The target was a nuclease from Sphingomonadales, with the sequence: MMLALAAAVALTGCVATDGDTVRCGDQRIRLLGIDAPEMPGHCRRGRICAPGDPITSKASLAAALTLGPIRFEQVTTDRYGRAVGIVWAGNVNTSCWQLRRGQAVYRKDWDHRGVIGRCVA

The starting binder was a nanobody, numbered here sequentially along its chain: QVQLVESGGGLVQPGGSLRLSCAASGFTFSKYAMPWVRQPPGKGLEWVSGIGRDGKDTIYADSVEGRFTIIRDNDKKMVYLQMTSLKTEDTAVYYCAKGGSLPEAGFFVYEGQGTQVTVSS

The two are predicted to dock like this:
Amino acid sequence: MMLALAAAVALTGCVATDGDTVRCGDQRIRLLGIDAPEMPGHCRRGRICAPGDPITSKASLAAALTLGPIRFEQVTTDRYGRAVGIVWAGNVNTSCWQLRRGQAVYRKDWDHRGVIGRCVA
Amino acid sequence: QVQLVESGGGLVQPGGSLRLSCAASGFTFSKYAMPWVRQPPGKGLEWVSGIGRDGKDTIYADSVEGRFTIIRDNDKKMVYLQMTSLKTEDTAVYYCAKGGSLPEAGFFVYEGQGTQVTVSS
């Protein structure tokens, strides 16, 4: 039995694929406004990639996803077709979870309407 | 043959306290997050709280944060919900459930008969 939250689309079958990406069934979701450490060899040329341990970052997001019902509030779609937005676990914004635990860095240029920036003040 | 047995409910006055217990068997308890959910009279299920598999991560619905504390004892395979400052709105049947495990998240298995909490003057 799944608990549904009225304010956003409830999702099931969600797993963290890395520290800033969740997959729920067929849907790939990028967490709004944050950048998580990349696995070795996955930081693209010319990009400043987030510091830290990608395995620990992924585990942190995975742990958050186990704590409560998952809701998704889509904000945009990236150029690769991934939905980008806020993934909630219970009442916890998982972008904020990652920032507060030092498991991702804030990216103002990726934070449409400044929603995630409120977590870092 | 997962079994979850809730206990500790009862009739209390507003402002009172109760401690609910959930005894778990039939699965590897320490590998799963454990939520509490409740069903108020005439309403659907409502998520209350969740605790991660090692007991370090806890989250709460806004309506109970600051008043309820979730705890687990993996050696005894128990989950507890310490409730204080109870309000009439907390009247419900309370259930524990088997939550998600890494890497799967957001999946709940409702298996007990619940325990009734009645908060009334």

All structures and binding outcomes below were predicted by computation, and none was measured in an experiment.

## Round 1: P103S and F107S

In the starting binder, the first reference, Pro103 rested against target Val15, while Phe107 had no consistent partner. Replacing them through P103S and F107S amounted to a large upgrade to predicted binding, and the variant became the reference.

Both serines only grazed the target. However, binder Ala105 gained a backbone hydrogen bond to target Gly13 and binder Leu102 reached target Ala63, while binder Gly106 lost its backbone bond to target Leu65. The loop may have settled into a better fit, though neither replacement could be credited alone.

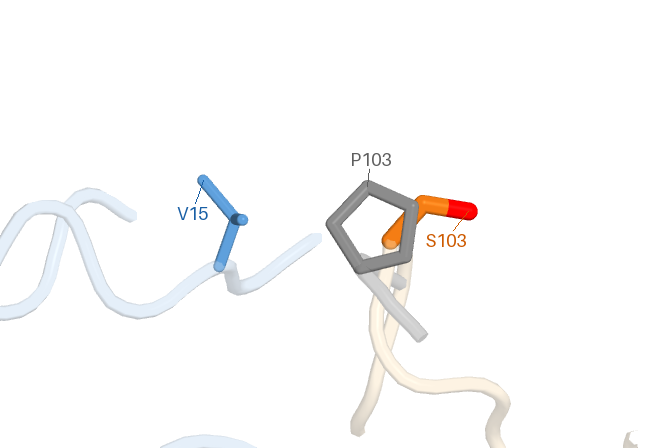
P103S beside target Val15, with the old side chain in gray, the new one in orange and the target in blue. Only one of the repeated predictions is pictured each time, with dashes for its possible hydrogen bonds; the text counts only contacts that most of the models share.

## Round 2: G50L and S101M

G50L and S101M enlarged two binder residues that had lightly touched target Leu67 and Thr66, respectively. The pair likely made the nanobody a looser binder than the reference, according to the prediction, and was not kept.

The binder adopted a different pose, with Leu50 against target Ala59 and Ser60, and Met101 against target Ala63. The original arrangement may have lacked room for the added bulk.

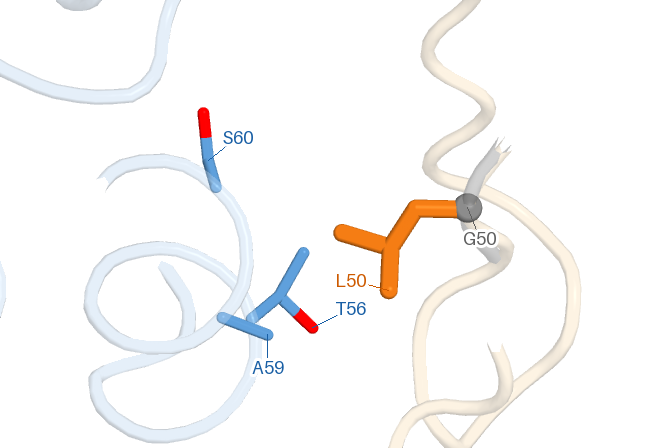
G50L near target Thr56, Ala59 and Ser60, with the old binder overlaid on the new pose.

## Round 3: L102V and G106P

Binder Leu102 lay against target Ala62 and Ala63, and binder Gly106 skimmed target Leu11, Thr12, Leu65 and Ile70. With L102V and G106P installed, the nanobody was predicted to be a far inferior binder, and the reference stood.

Val102 retained only Ala63, and Pro106 made glancing contacts. Binder Ala105 now leaned on target Gly13 but lost its backbone bonds to Gly13 and Cys14 and its packing with Leu65. Proline restricts backbone geometry and may have distorted the loop, although the valine could have contributed.

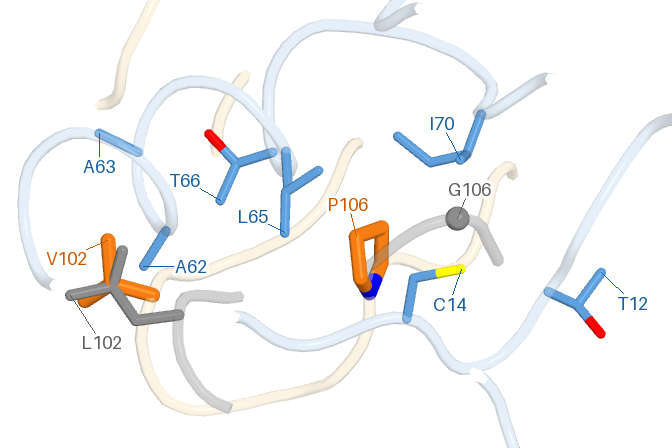
L102V and G106P among target Cys14, Ala62, Ala63, Leu65 and Thr66.

## Round 4: L102N and S107Y

Binder Leu102 still contacted target Ala62 and Ala63, while binder Ser107 brushed target Thr12 and Gly13. With L102N and S107Y in place, the binder outperformed the reference in predicted binding, and both replacements were carried forward.

Asn102 packed against Ala62 alone, and Tyr107 had no stable target contact in this model. The contacts did not explain the gain.

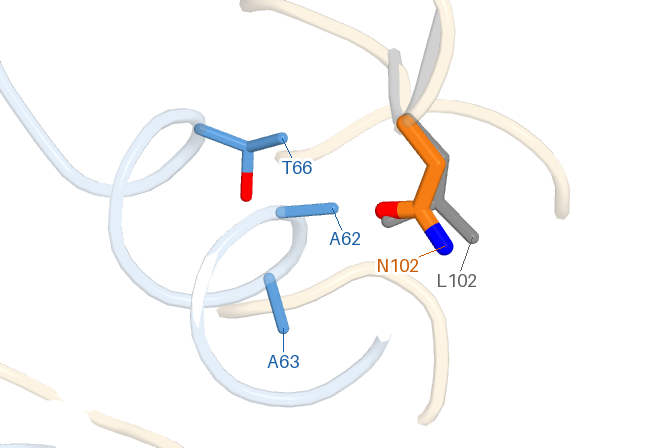
L102N beside target Ala62, Ala63 and Thr66.

## Round 5: G50Y and F108M

Binder Gly50 just reached target Leu67, and binder Phe108 covered target Gly68 and Pro69. The computed consequence of G50Y with F108M was greatly weakened binding, so neither was retained.

The variant could not be placed reliably on the target. Tyrosine may have crowded the site near Leu67, or methionine may have substituted poorly for a flat ring lying against glycine and proline.

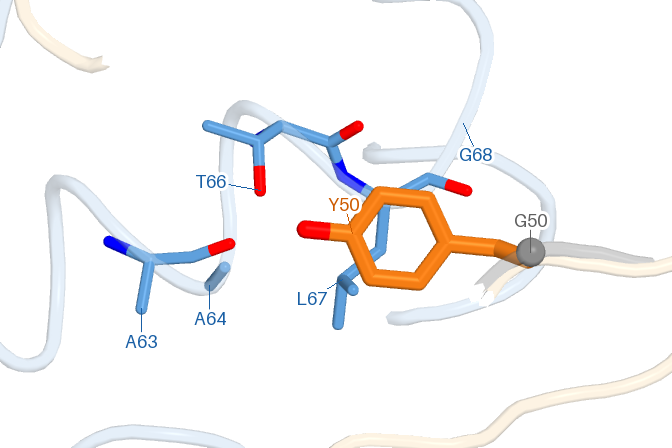
G50Y overlaid on the earlier pose, near target Thr66, Leu67 and Gly68.

## Round 6: N102G

N102G removed the binder side chain that rested on target Ala62. When this replacement was assessed, the binder fell far short of the reference in predicted binding, and Asn102 stayed.

No dependable pose emerged. As the only change, the glycine accounted for the loss, plausibly by giving up packing and making the loop more flexible.

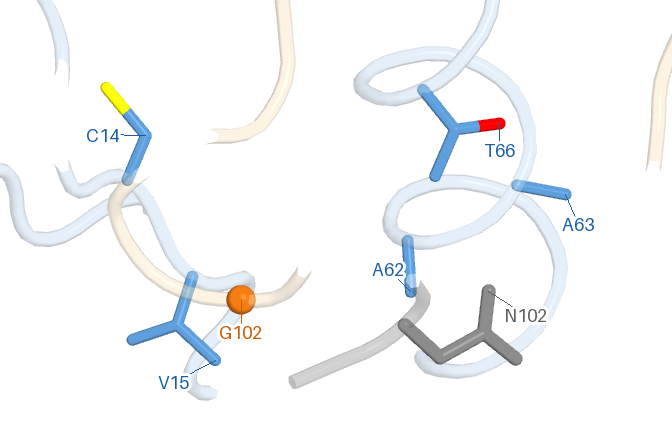
N102G on the earlier pose, near target Val15, Ala62, Ala63 and Thr66.

## Round 7: G50R and S103R

G50R and S103R placed arginines where binder Gly50 had grazed target Leu67 and binder Ser103 had grazed target Cys14 and Val15. Together they represented a large downgrade to predicted binding and were dropped.

The model gave no trustworthy arrangement of the complex. Long, charged side chains probably suited these close, largely nonpolar surroundings poorly, but their separate effects were unknown.

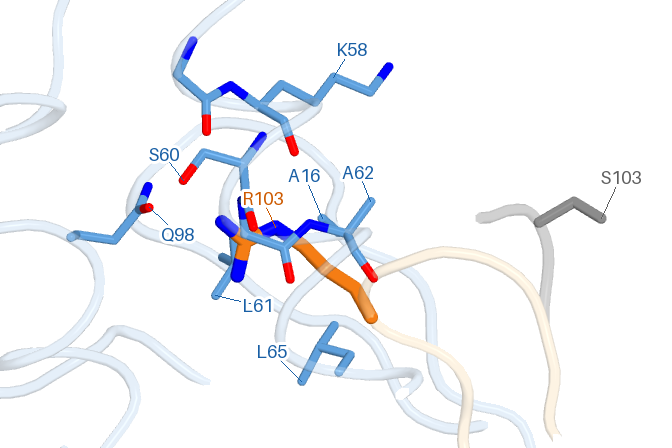
S103R on the earlier pose, with target residues including Ala16, Lys58, Leu61 and Leu65.

## Round 8: S101Y and S103T

Binder Ser101 made slight contact with target Thr66, as binder Ser103 did with target Cys14 and Val15. S101Y and S103T were predicted to make the nanobody a much looser binder than the reference, which remained unchanged.

The pose was too uncertain to assign contacts. As in round 2, a bulky residue at position 101 may have been hard to accommodate, and the branched threonine could also have disturbed the loop.

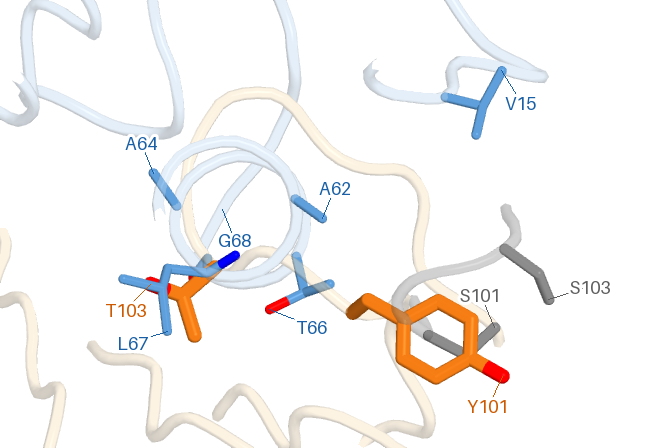
S101Y and S103T on the earlier pose, near target Val15, Ala62, Thr66 and Leu67.

## Round 9: I59V and F108V

Binder Ile59 packed against target Leu67 and Val92, and binder Phe108 against target Gly68 and Pro69. Carrying I59V and F108V, the nanobody was expected to prove a far inferior binder, and it was set aside.

Val59 kept both partners, whereas Val108 lost steady contact with the target. Binder Tyr107 picked up target Pro69, but binder Asn102 left target Ala62 and binder Ala105 lost its bond to target Gly13. This pattern pointed to the missing aromatic ring as the likelier cause, without isolating it.

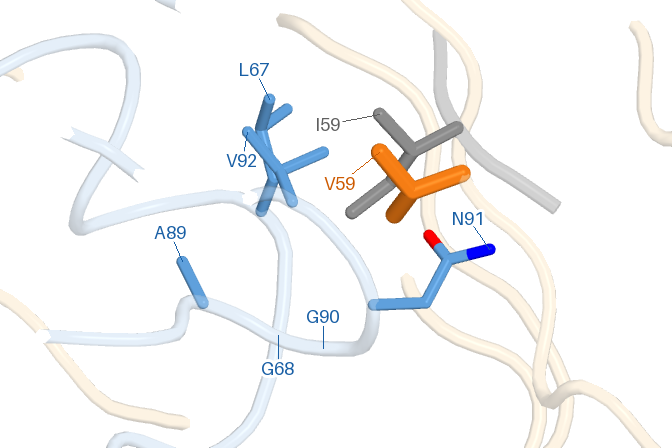
I59V beside target Leu67, Asn91 and Val92.

## Round 10: D57M

Binder Asp57 formed a salt bridge with target Arg101 and lay against Leu67 and Trp97. With D57M in place, the binder substantially underperformed the reference in modelled binding, so the aspartate was kept.

Met57 contacted target Ala63 and Trp97 but could not pair with the arginine. Elsewhere, binder Ala33 gained target Leu67, and binder Asn102 lost target Ala62. The new nonpolar contacts apparently did not compensate for the lost charge pair.

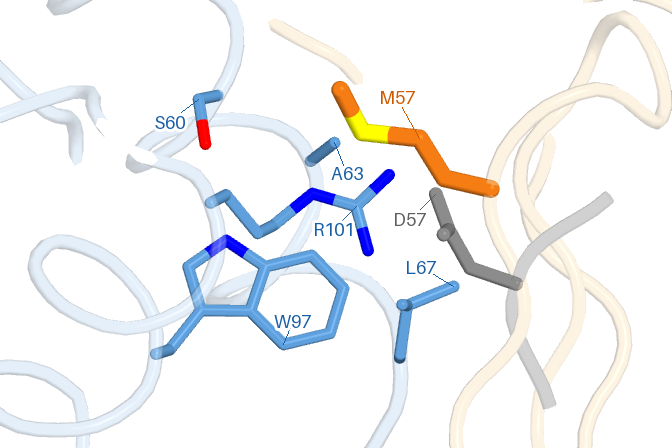
D57M among target Ala63, Leu67, Trp97 and Arg101.

## Round 11: N102G and E104S

Binder Asn102 sat against target Ala62, while binder Glu104 skimmed target Gly13 and Cys14. The predicted consequence of N102G with E104S was much weaker binding, and the reference stood.

Gly102 only brushed target Val15, Ala62 and Thr66, and Ser104 only Cys14. Binder Asp57 also lost its packing with target Leu67. Given round 6, the glycine probably sufficed to explain the loss, and the serine did not rescue it.

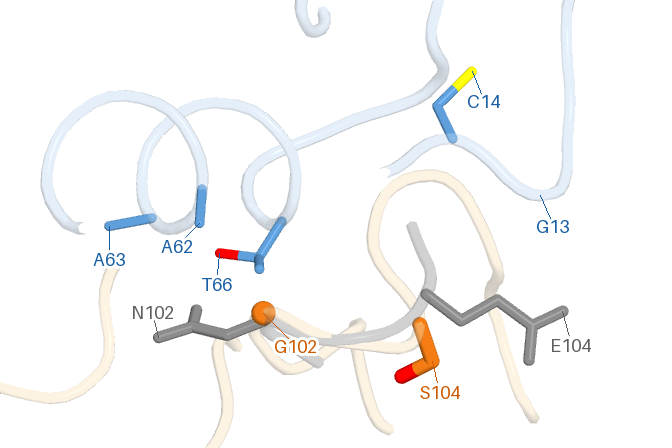
N102G and E104S near target Gly13, Cys14, Ala62 and Thr66.

## Round 12: I51Y and A105H

Binder Ile51 had marginal contact with target Leu67. Binder Ala105 bonded through its backbone to target Gly13 and Cys14 and nestled against Leu65 and Thr66. On assessment of I51Y with A105H, the binder trailed the reference by a wide margin in predicted binding and was not carried forward.

No reliable pose was obtained. Histidine may have been too large for the space that held the alanine methyl group, forcing the paired backbones apart, though the tyrosine could not be excluded as a cause.

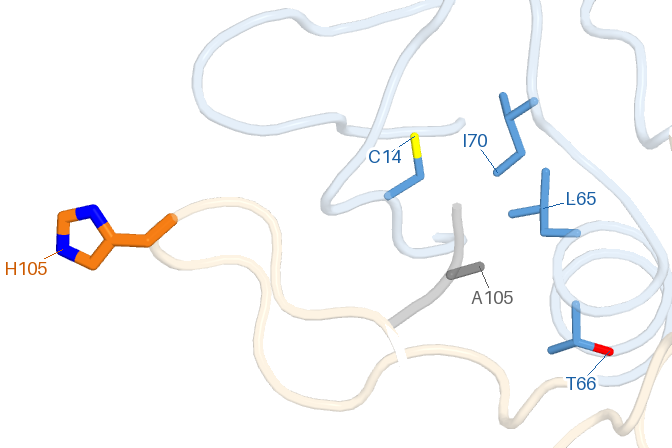
A105H on the earlier pose, among target Cys14, Leu65, Thr66 and Ile70.

## Round 13: G50R and E104S

G50R and E104S altered two light contacts, those of binder Gly50 with target Leu67 and binder Glu104 with target Gly13 and Cys14. The pair counted as a major downgrade to computed binding and was discarded.

The binder's placement was unresolved. Both replacements had already appeared in poorer variants, but the repeated losses with larger residues at position 50 suggested crowding there.

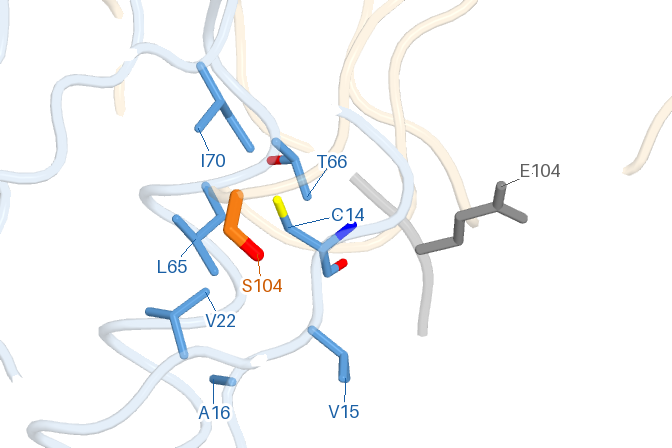
E104S on the earlier pose, near target Cys14, Val15 and Leu65.

## Round 14: I59D

I59D put a carboxylate where binder Ile59 had packed against target Leu67 and Val92. By prediction, it likely made the nanobody a tighter binder than the reference, and the variant took over that role.

Asp59 preserved both contacts, added packing with target Asn91 and formed a hydrogen bond to that residue's backbone. The gain probably came from engaging a polar group beside the hydrophobic patch, which an isoleucine side chain could not do.

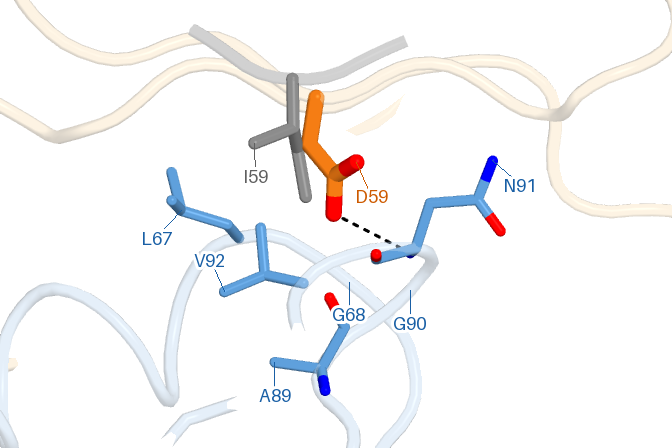
I59D beside target Leu67, Gly90, Asn91 and Val92.

## Round 15: S101I and A105V

Binder Ser101 grazed target Thr66, and binder Ala105 fitted against target Leu65 and Thr66 while bonding to the Gly13 and Cys14 backbone. With S101I and A105V installed, the nanobody was predicted to be a much poorer binder, and neither was kept.

The model did not settle on a credible pose. Even valine may have exceeded the space at position 105, although enlargement at position 101 had also accompanied earlier losses.

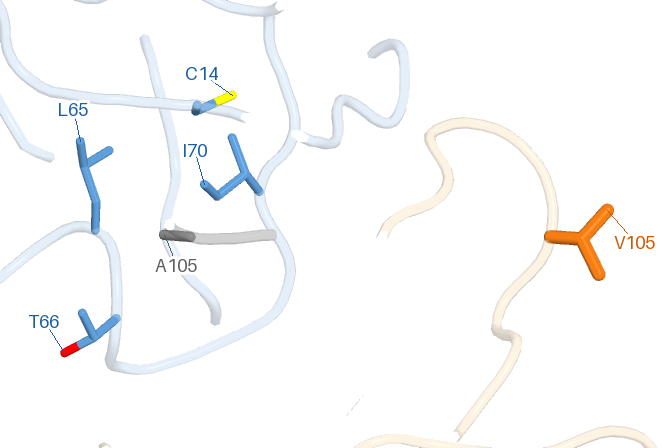
A105V on the earlier pose, among target Cys14, Leu65, Thr66 and Ile70.

## Round 16: G50W and E104N

In the current reference, binder Gly50 lightly touched target Leu67, and binder Glu104 rested on target Gly13. With G50W and E104N in place, the binder fell far below the reference in predicted binding and was dropped.

Its contacts could not be assigned with confidence. Tryptophan fitted the pattern of suspected crowding at position 50, while the effect of the asparagine remained unresolved.

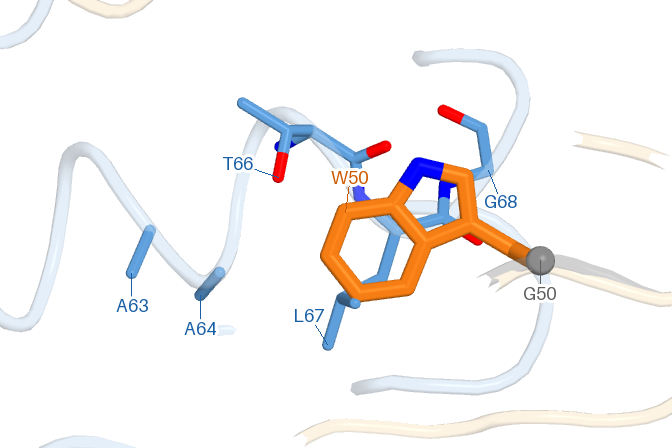
G50W on the earlier pose, near target Thr66, Leu67 and Gly68.

## Round 17: D59W and G100S

Binder Asp59 contacted target Leu67, Asn91 and Val92 and bonded to the Asn91 backbone, while binder Gly100 brushed target Thr66. The modelled consequence of D59W with G100S was sharply weakened binding, leaving the reference unchanged.

No convincing pose was found. Tryptophan would have removed the carboxylate's hydrogen bond and added considerable bulk, and serine may have restricted a backbone conformation available to glycine.

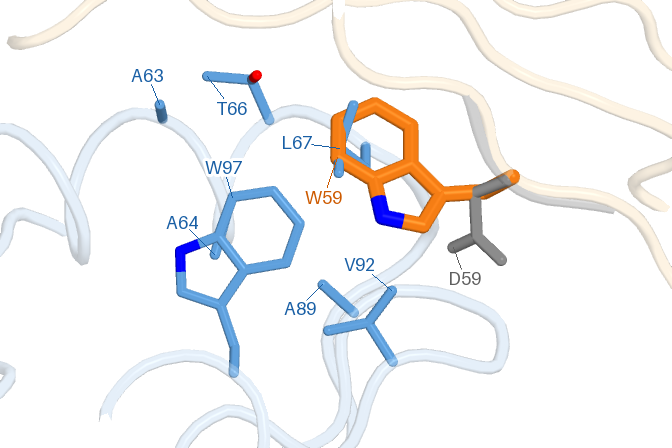
D59W on the earlier pose, near target Leu67, Val92 and Trp97.

## Final design and target preferences

The best design came from round 14. It carried I59D, L102N, P103S and F107Y relative to the start and was predicted to bind far better. Its sequence was: QVQLVESGGGLVQPGGSLRLSCAASGFTFSKYAMPWVRQPPGKGLEWVSGIGRDGKDTDYADSVEGRFTIIRDNDKKMVYLQMTSLKTEDTAVYYCAKGGSNSEAGYFVYEGQGTQVTVSS

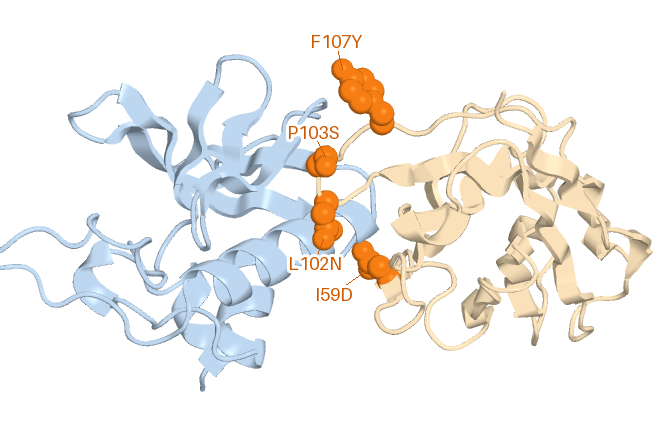
The final complex, with the target in pale blue, the binder in pale orange and side chains that differ from the start as orange spheres.

The predictions favored a binder loop lying close along the target backbone. Binder Ala105 bonded to target Gly13 and Cys14 and fitted its small side chain against Leu65 and Thr66. Around it, binder Asn102 met target Ala62, binder Glu104 met target Gly13, and binder Tyr107, in the final model, lay on target Thr12 and Gly13. The aromatic rings of binder Trp47 and Phe108 covered target Gly68 and Pro69.

The predictions also favored aspartate at binder positions 57 and 59, one pairing with target Arg101 and the other bonding to the target Asn91 backbone, and each was supported by a single replacement. Binder Tyr60 and Asp62 bonded to Asn91 as well, and binder Ala33 rested on target Thr66, but these positions, like Trp47, were never varied.

The clearest changes to avoid, on these predictions, were glycine at binder position 102 and loss of the charge at 57. Larger residues at 50, 101 and 105, proline at 106 and nonaromatic residues at 108 were also disfavored, although each was tested only alongside another replacement.